Q: The target is 6,7-dimethyl-8-ribityllumazine synthase from Pentapetalae.

Target sequence: MFSCDSCGLFSLTNFIWGQHKVVARFNEIVTKQLLEGALETFKKYSVREEDIDVVWVPGSFEIGVVADRLGRSRNYHAVLCIGAVIRGDTSHYEAVANTAASGVFSAGLNSGVPCIFGVLTCDNMEQALNRAGGKSGNKGAEAAVTAIEMASLFEHHLK

Starting binder: MLTFEEFVEYMKESMREEGQNPDPPPEVVEEAAKMLYKFYEKAGGSEESLKLLAKVFRNQMAPFDDDDNQ

A: All structures and binding outcomes here are computed predictions, not laboratory measurements.

Q: Would Phe39→Ala hurt how this binder sticks to the target?

A: Yes, it's predicted to hurt badly. Phe39, on the binder's second helix, rests against the target's Gly112, Val113, Pro114, Met150 and Phe154. With alanine, no reliable bound arrangement emerges, probably because a methyl group cannot cover this nonpolar patch. The starting design remains the current lead.

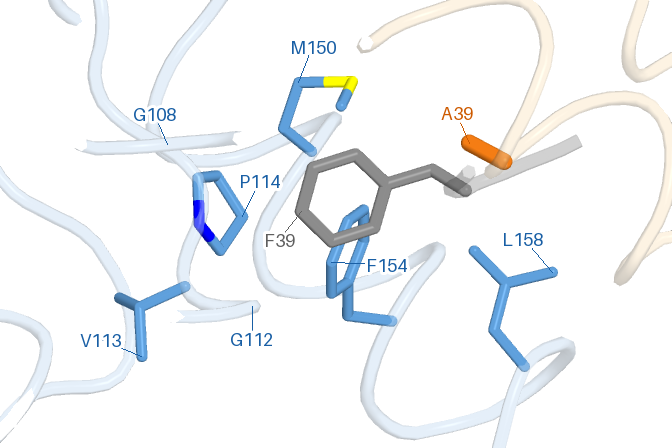
Phe39→Ala, old side chain gray and new orange, with target residues in blue, including Pro114, Met150 and Phe154. In every panel, a dashed line is a polar contact in that particular model; only those that persist from model to model count as bonds in the text.

Q: What do Lys55→Arg and Asn59→Arg together do to complex formation?

A: It is predicted to be favoured. On the binder's third helix, Arg55 keeps lysine's salt bridge to target Glu149. Arg59 keeps asparagine's hydrogen bond to target Thr146, while also reaching Glu142 and pairing with Glu149. A long, positive side chain seems suited to this acidic stretch, though neither edit is isolated. Both carry forward into the current lead.

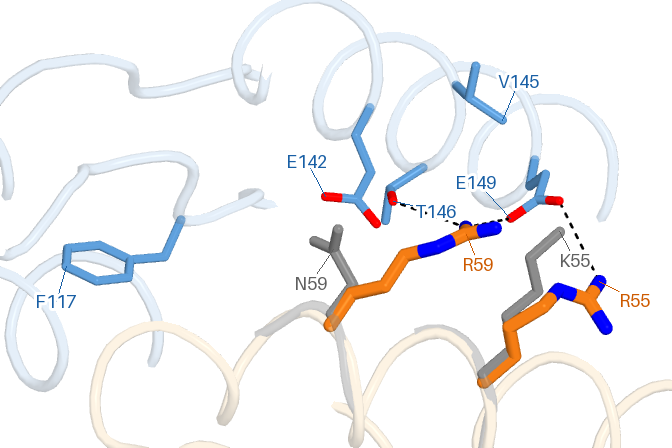
Lys55→Arg and Asn59→Arg beside target Glu142, Thr146 and Glu149.

Q: Is the variant with Phe39→Met and Asn69→Ile predicted to bind more strongly?

A: No, it's predicted to be far weaker. Met39 still meets target Pro114, Met150 and Phe154 but misses Gly112 and Val113. In the binder's tail, Ile69 loses a backbone hydrogen bond to target Arg131. Either loss could matter.

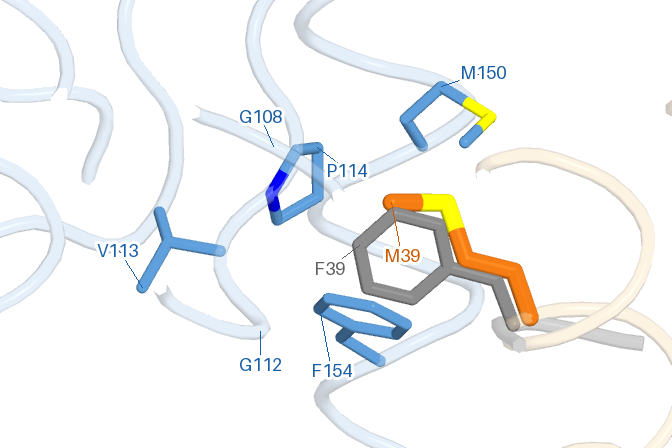
Phe39→Met beside target Gly112, Val113, Pro114, Met150 and Phe154.

Q: Relative to the current lead, should Ala43→Arg bind tighter or looser?

A: Much looser, by prediction. Ala43, on the binder's second helix, touches target Leu153. The arginine variant cannot be placed with confidence, so crowding by a bulky, charged group is only a plausible explanation.

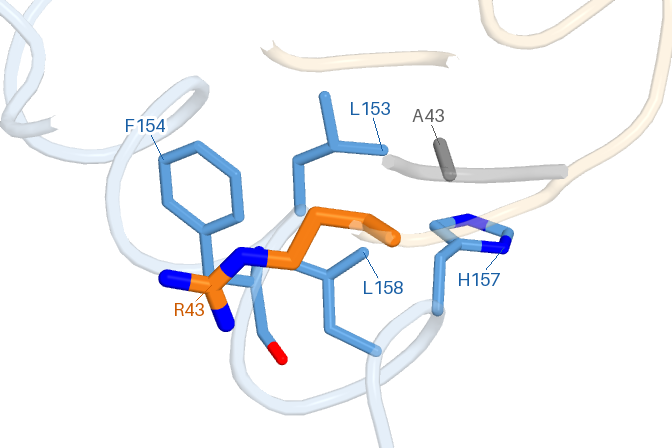
Ala43→Arg, laid onto the earlier design's pose, near target Leu153, Phe154 and His157.

Q: Would Asp68→Leu hurt binding?

A: No, it's expected to have no real effect. Asp68, in the binder's tail, only grazes target Arg131, and leucine finds no lasting partner. Neighbouring binder residues gain hydrogen bonds, but this side chain seems to matter little. The current lead stays.

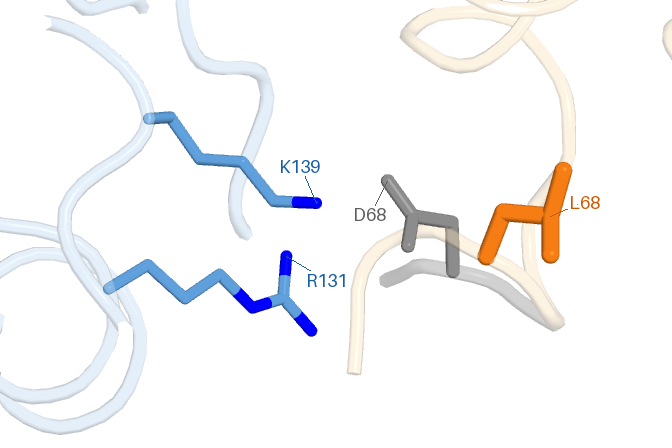
Asp68→Leu near target Arg131 and Lys139.

Q: Predict the effect of Ala32→Leu on complex formation.

A: It's predicted to be about unchanged. Either side chain reaches from the binder's second helix to target Phe105, while small contacts come and go elsewhere. The extra bulk appears tolerated but finds no new partner, and the edit is not kept.

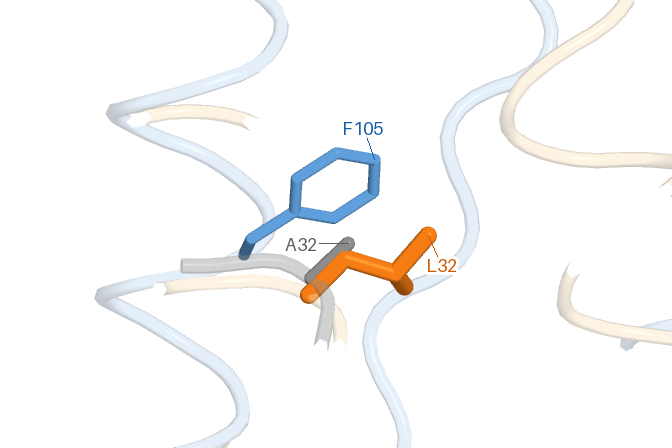
Ala32→Leu beside target Phe105.

Q: Is the Arg59→Gln variant modelled as a stronger binder?

A: No, it's modelled as weaker. Arginine's salt bridge to target Glu149, hydrogen bond to Thr146 and contact with Glu142 give way to glancing touches. Glutamine is shorter and neutral, which suggests that reach, charge or both matter here.

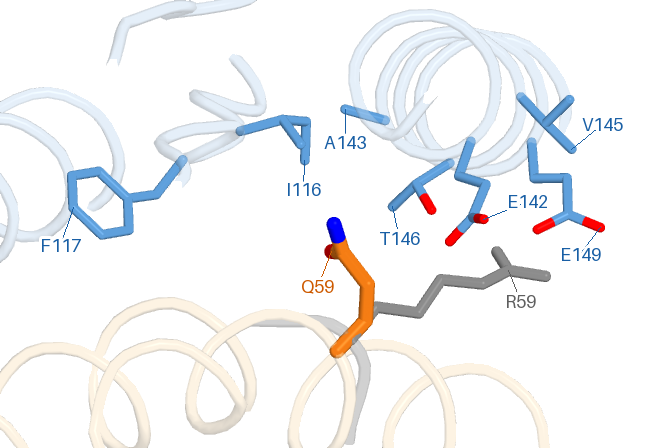
Arg59→Gln beside target Glu142, Thr146 and Glu149.

Q: With Arg59→Lys and Gln70→Phe, is predicted binding tighter or looser than the current lead's?

A: It's predicted to be looser. Lys59 stays positive but loses the bridge to target Glu149 and only brushes Glu142 and Thr146. At the binder's end, Phe70 trades faint contacts with target Gln127 and Arg131 for one with Lys139. Arginine's branched tip may offer more than charge, though the tail edit could share the blame.

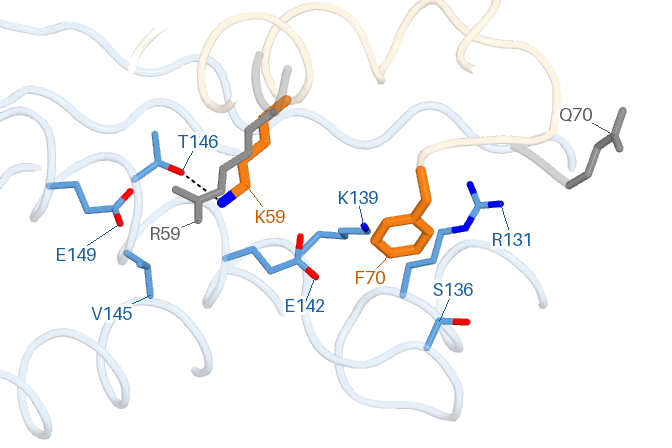
Arg59→Lys and Gln70→Phe with target Arg131, Lys139, Glu142, Thr146 and Glu149.

Q: Would Glu31→Ala hurt the binder's hold?

A: No, it's actually predicted to help. Glu31, on the binder's second helix, leans on target Phe105, whereas alanine sits against both Phe105 and Ser102. A small, helix-friendly side chain probably fits beside that ring more easily than a carboxylate that prefers water. This variant becomes the current lead.

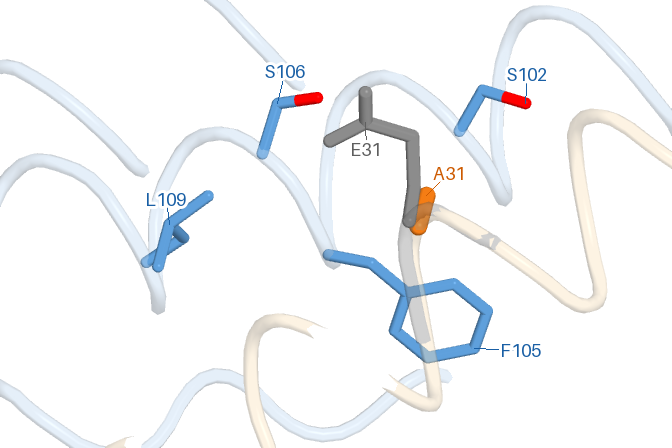
Glu31→Ala beside target Ser102 and Phe105.

Q: How do Gln60→Tyr and Phe64→His affect complex formation?

A: It is predicted to be strongly disfavoured. On the binder's third helix, Tyr60 keeps glutamine's contacts with target Phe105 and Phe117, including the hydrogen bond to Phe117's backbone, but loses Ile116. His64 leaves phenylalanine's site on target Ala97, Asn98, Ala101 and Phe117 to hydrogen-bond with Tyr93. Lost nonpolar packing from either edit could be responsible.

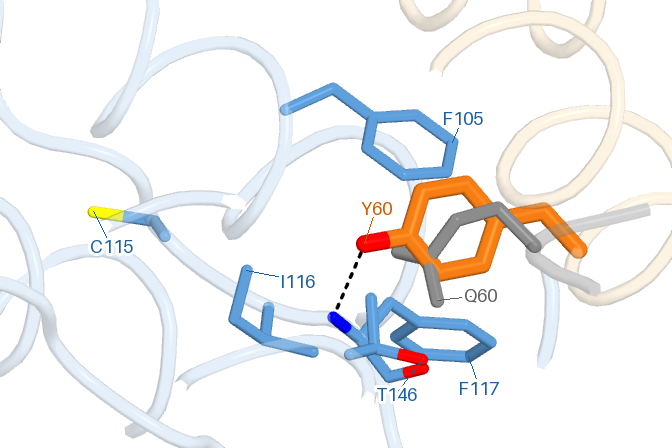
Gln60→Tyr beside target Phe105, Ile116 and Phe117.

Q: Are Lys42→Trp and Gln60→Val expected to make a stronger binder?

A: No, a far weaker one is predicted. On the binder's second helix, Trp42 still touches target Gly112 and Phe154 but lacks lysine's hydrogen bond to the Gly112 backbone. Val60 retains only target Phe105, giving up Ile116 and Phe117. Each edit removes a hydrogen bond to the target's backbone, which may explain the drop.

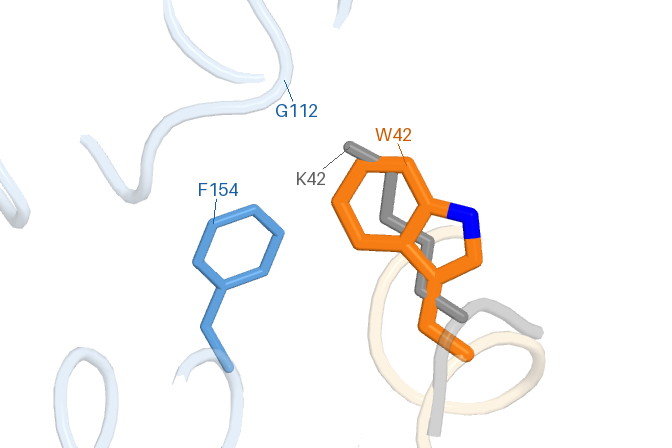
Lys42→Trp beside target Gly112 and Phe154.

Q: Against the current lead, should Val28→Asp with Arg59→Lys be tighter or looser?

A: The prediction is much looser. Val28, on the binder's second helix, nestles against target Asn98, Ala101 and Phe105, while binder Arg59 bridges to target Glu149. The variant has no dependable docked structure. Burying aspartate's charge is probably costly, but its effect cannot be separated from losing arginine.

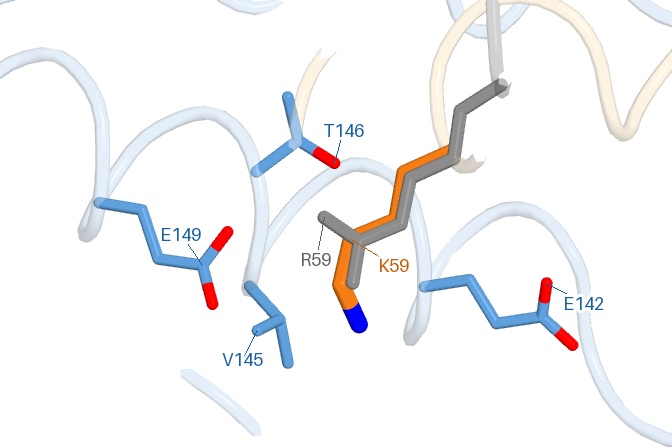
Arg59→Lys near target Glu142, Thr146 and Glu149.

Q: Would Ala43→Lys with Phe64→Tyr hurt binding?

A: Yes, it's predicted to hurt greatly. In the current lead, Ala43 meets target Leu153 and His157, and the binder's Phe64 covers the patch around target Ala101. The variant's placement is too uncertain to show new contacts. Lysine may be too large at position 43, as arginine seems to be, but tyrosine could also contribute.

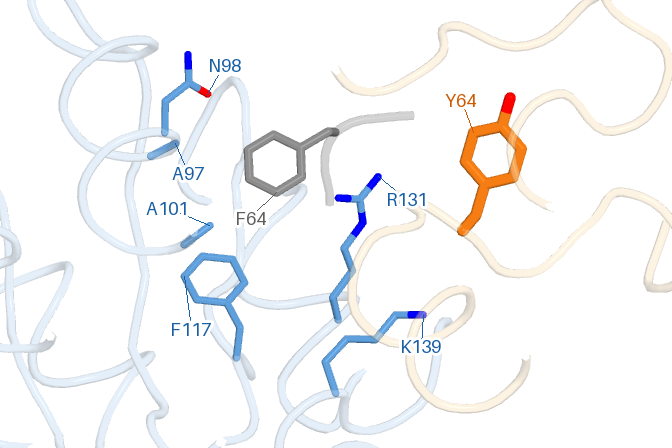
Phe64→Tyr, laid onto the earlier design's pose, near target Ala97, Asn98, Ala101 and Phe117.

Q: What is the forecast for complex formation with Pro25→Tyr and Met35→Trp?

A: It is computed to be heavily disfavoured. In a binder loop, Tyr25 touches target Asn98 as proline does. On the second helix, Trp35 keeps methionine's contacts with target Phe105, Gly108 and Leu109 and adds Pro114, Cys115 and Ile116, while binder Lys34 slips off target Leu109. These contacts don't explain so large a loss.

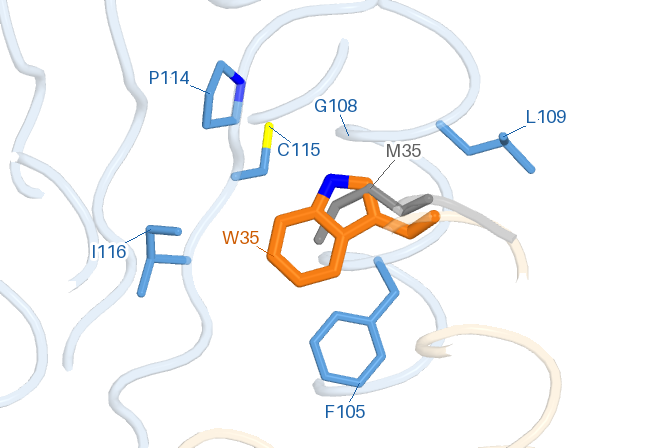
Met35→Trp among target Phe105, Gly108, Leu109, Pro114 and Ile116.

Q: Is the variant with Phe39→Trp and Leu52→Tyr a stronger binder in the predictions?

A: No, it's predicted to be much weaker. Trp39 gains target Leu158 but loses Gly112 and Val113. On the binder's third helix, Tyr52 firms up leucine's marginal contacts with target Glu149 and Leu153 and hydrogen-bonds to the Glu149 backbone. However, binder Val56 and Arg59 lose their hold on target Thr146, so the larger rings may nudge that helix out of place.

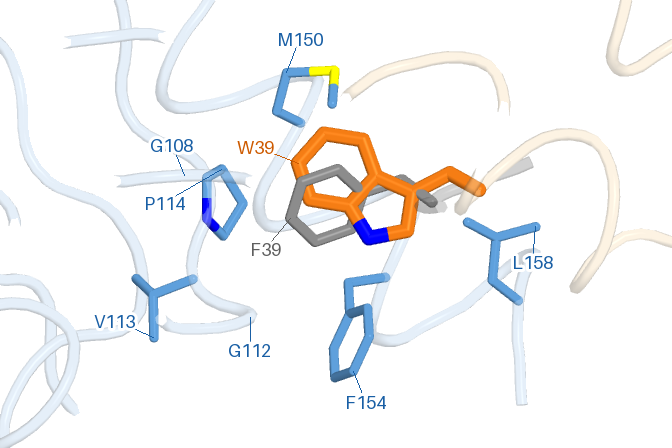
Phe39→Trp beside target Pro114, Met150, Phe154 and Leu158.

Q: Should Phe64→Tyr alone bind tighter or looser than the current lead?

A: Looser, as modelled. Tyrosine hydrogen-bonds to target Asn98 but gives up phenylalanine's packing against Ala97, Asn98, Ala101 and Phe117. Binder Pro63 also parts from target Phe117 and Thr121. The added hydroxyl seems to draw the ring off its largely nonpolar seat, and the edit is not kept.

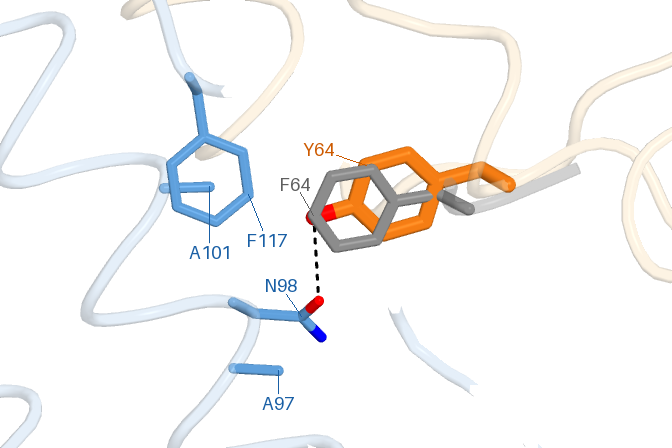
Phe64→Tyr beside target Ala97, Asn98, Ala101 and Phe117.

Q: Which design is best overall?

A: The one carrying Glu31→Ala, Lys55→Arg and Asn59→Arg. It is predicted to bind far better than the starting design, with a confidently modelled interface.

Its sequence: MLTFEEFVEYMKESMREEGQNPDPPPEVVEAAAKMLYKFYEKAGGSEESLKLLARVFRRQMAPFDDDDNQ

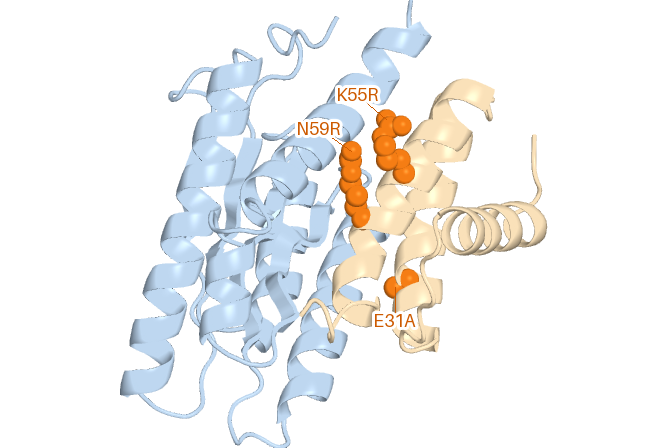
The whole final complex, target pale blue and binder pale orange, with the side chains from Glu31→Ala, Lys55→Arg and Asn59→Arg as orange spheres.

Q: What does this target want from a binder?

A: The predictions favour closely fitted nonpolar side chains supported by well-placed polar ones. Single edits support phenylalanine at binder position 39, against target Pro114, Met150 and Phe154, and at position 64, against target Ala101 and Phe117. They also support alanine at 31, beside target Ser102 and Phe105, and arginine at 59, reaching target Thr146 and Glu149.

Paired edits suggest, less firmly, keeping the binder's nonpolar Val28 and Met35 around target Phe105, its Lys42 and Gln60 for hydrogen bonds to the target's backbone, and a positive residue at 55.

The predictions disfavour replacing either phenylalanine, exchanging Arg59, or putting a long, charged residue in place of the binder's small Ala43. Extra bulk at 32 and nonpolar edits in the tail show no computed benefit, and added contacts alone do not ensure better predicted binding.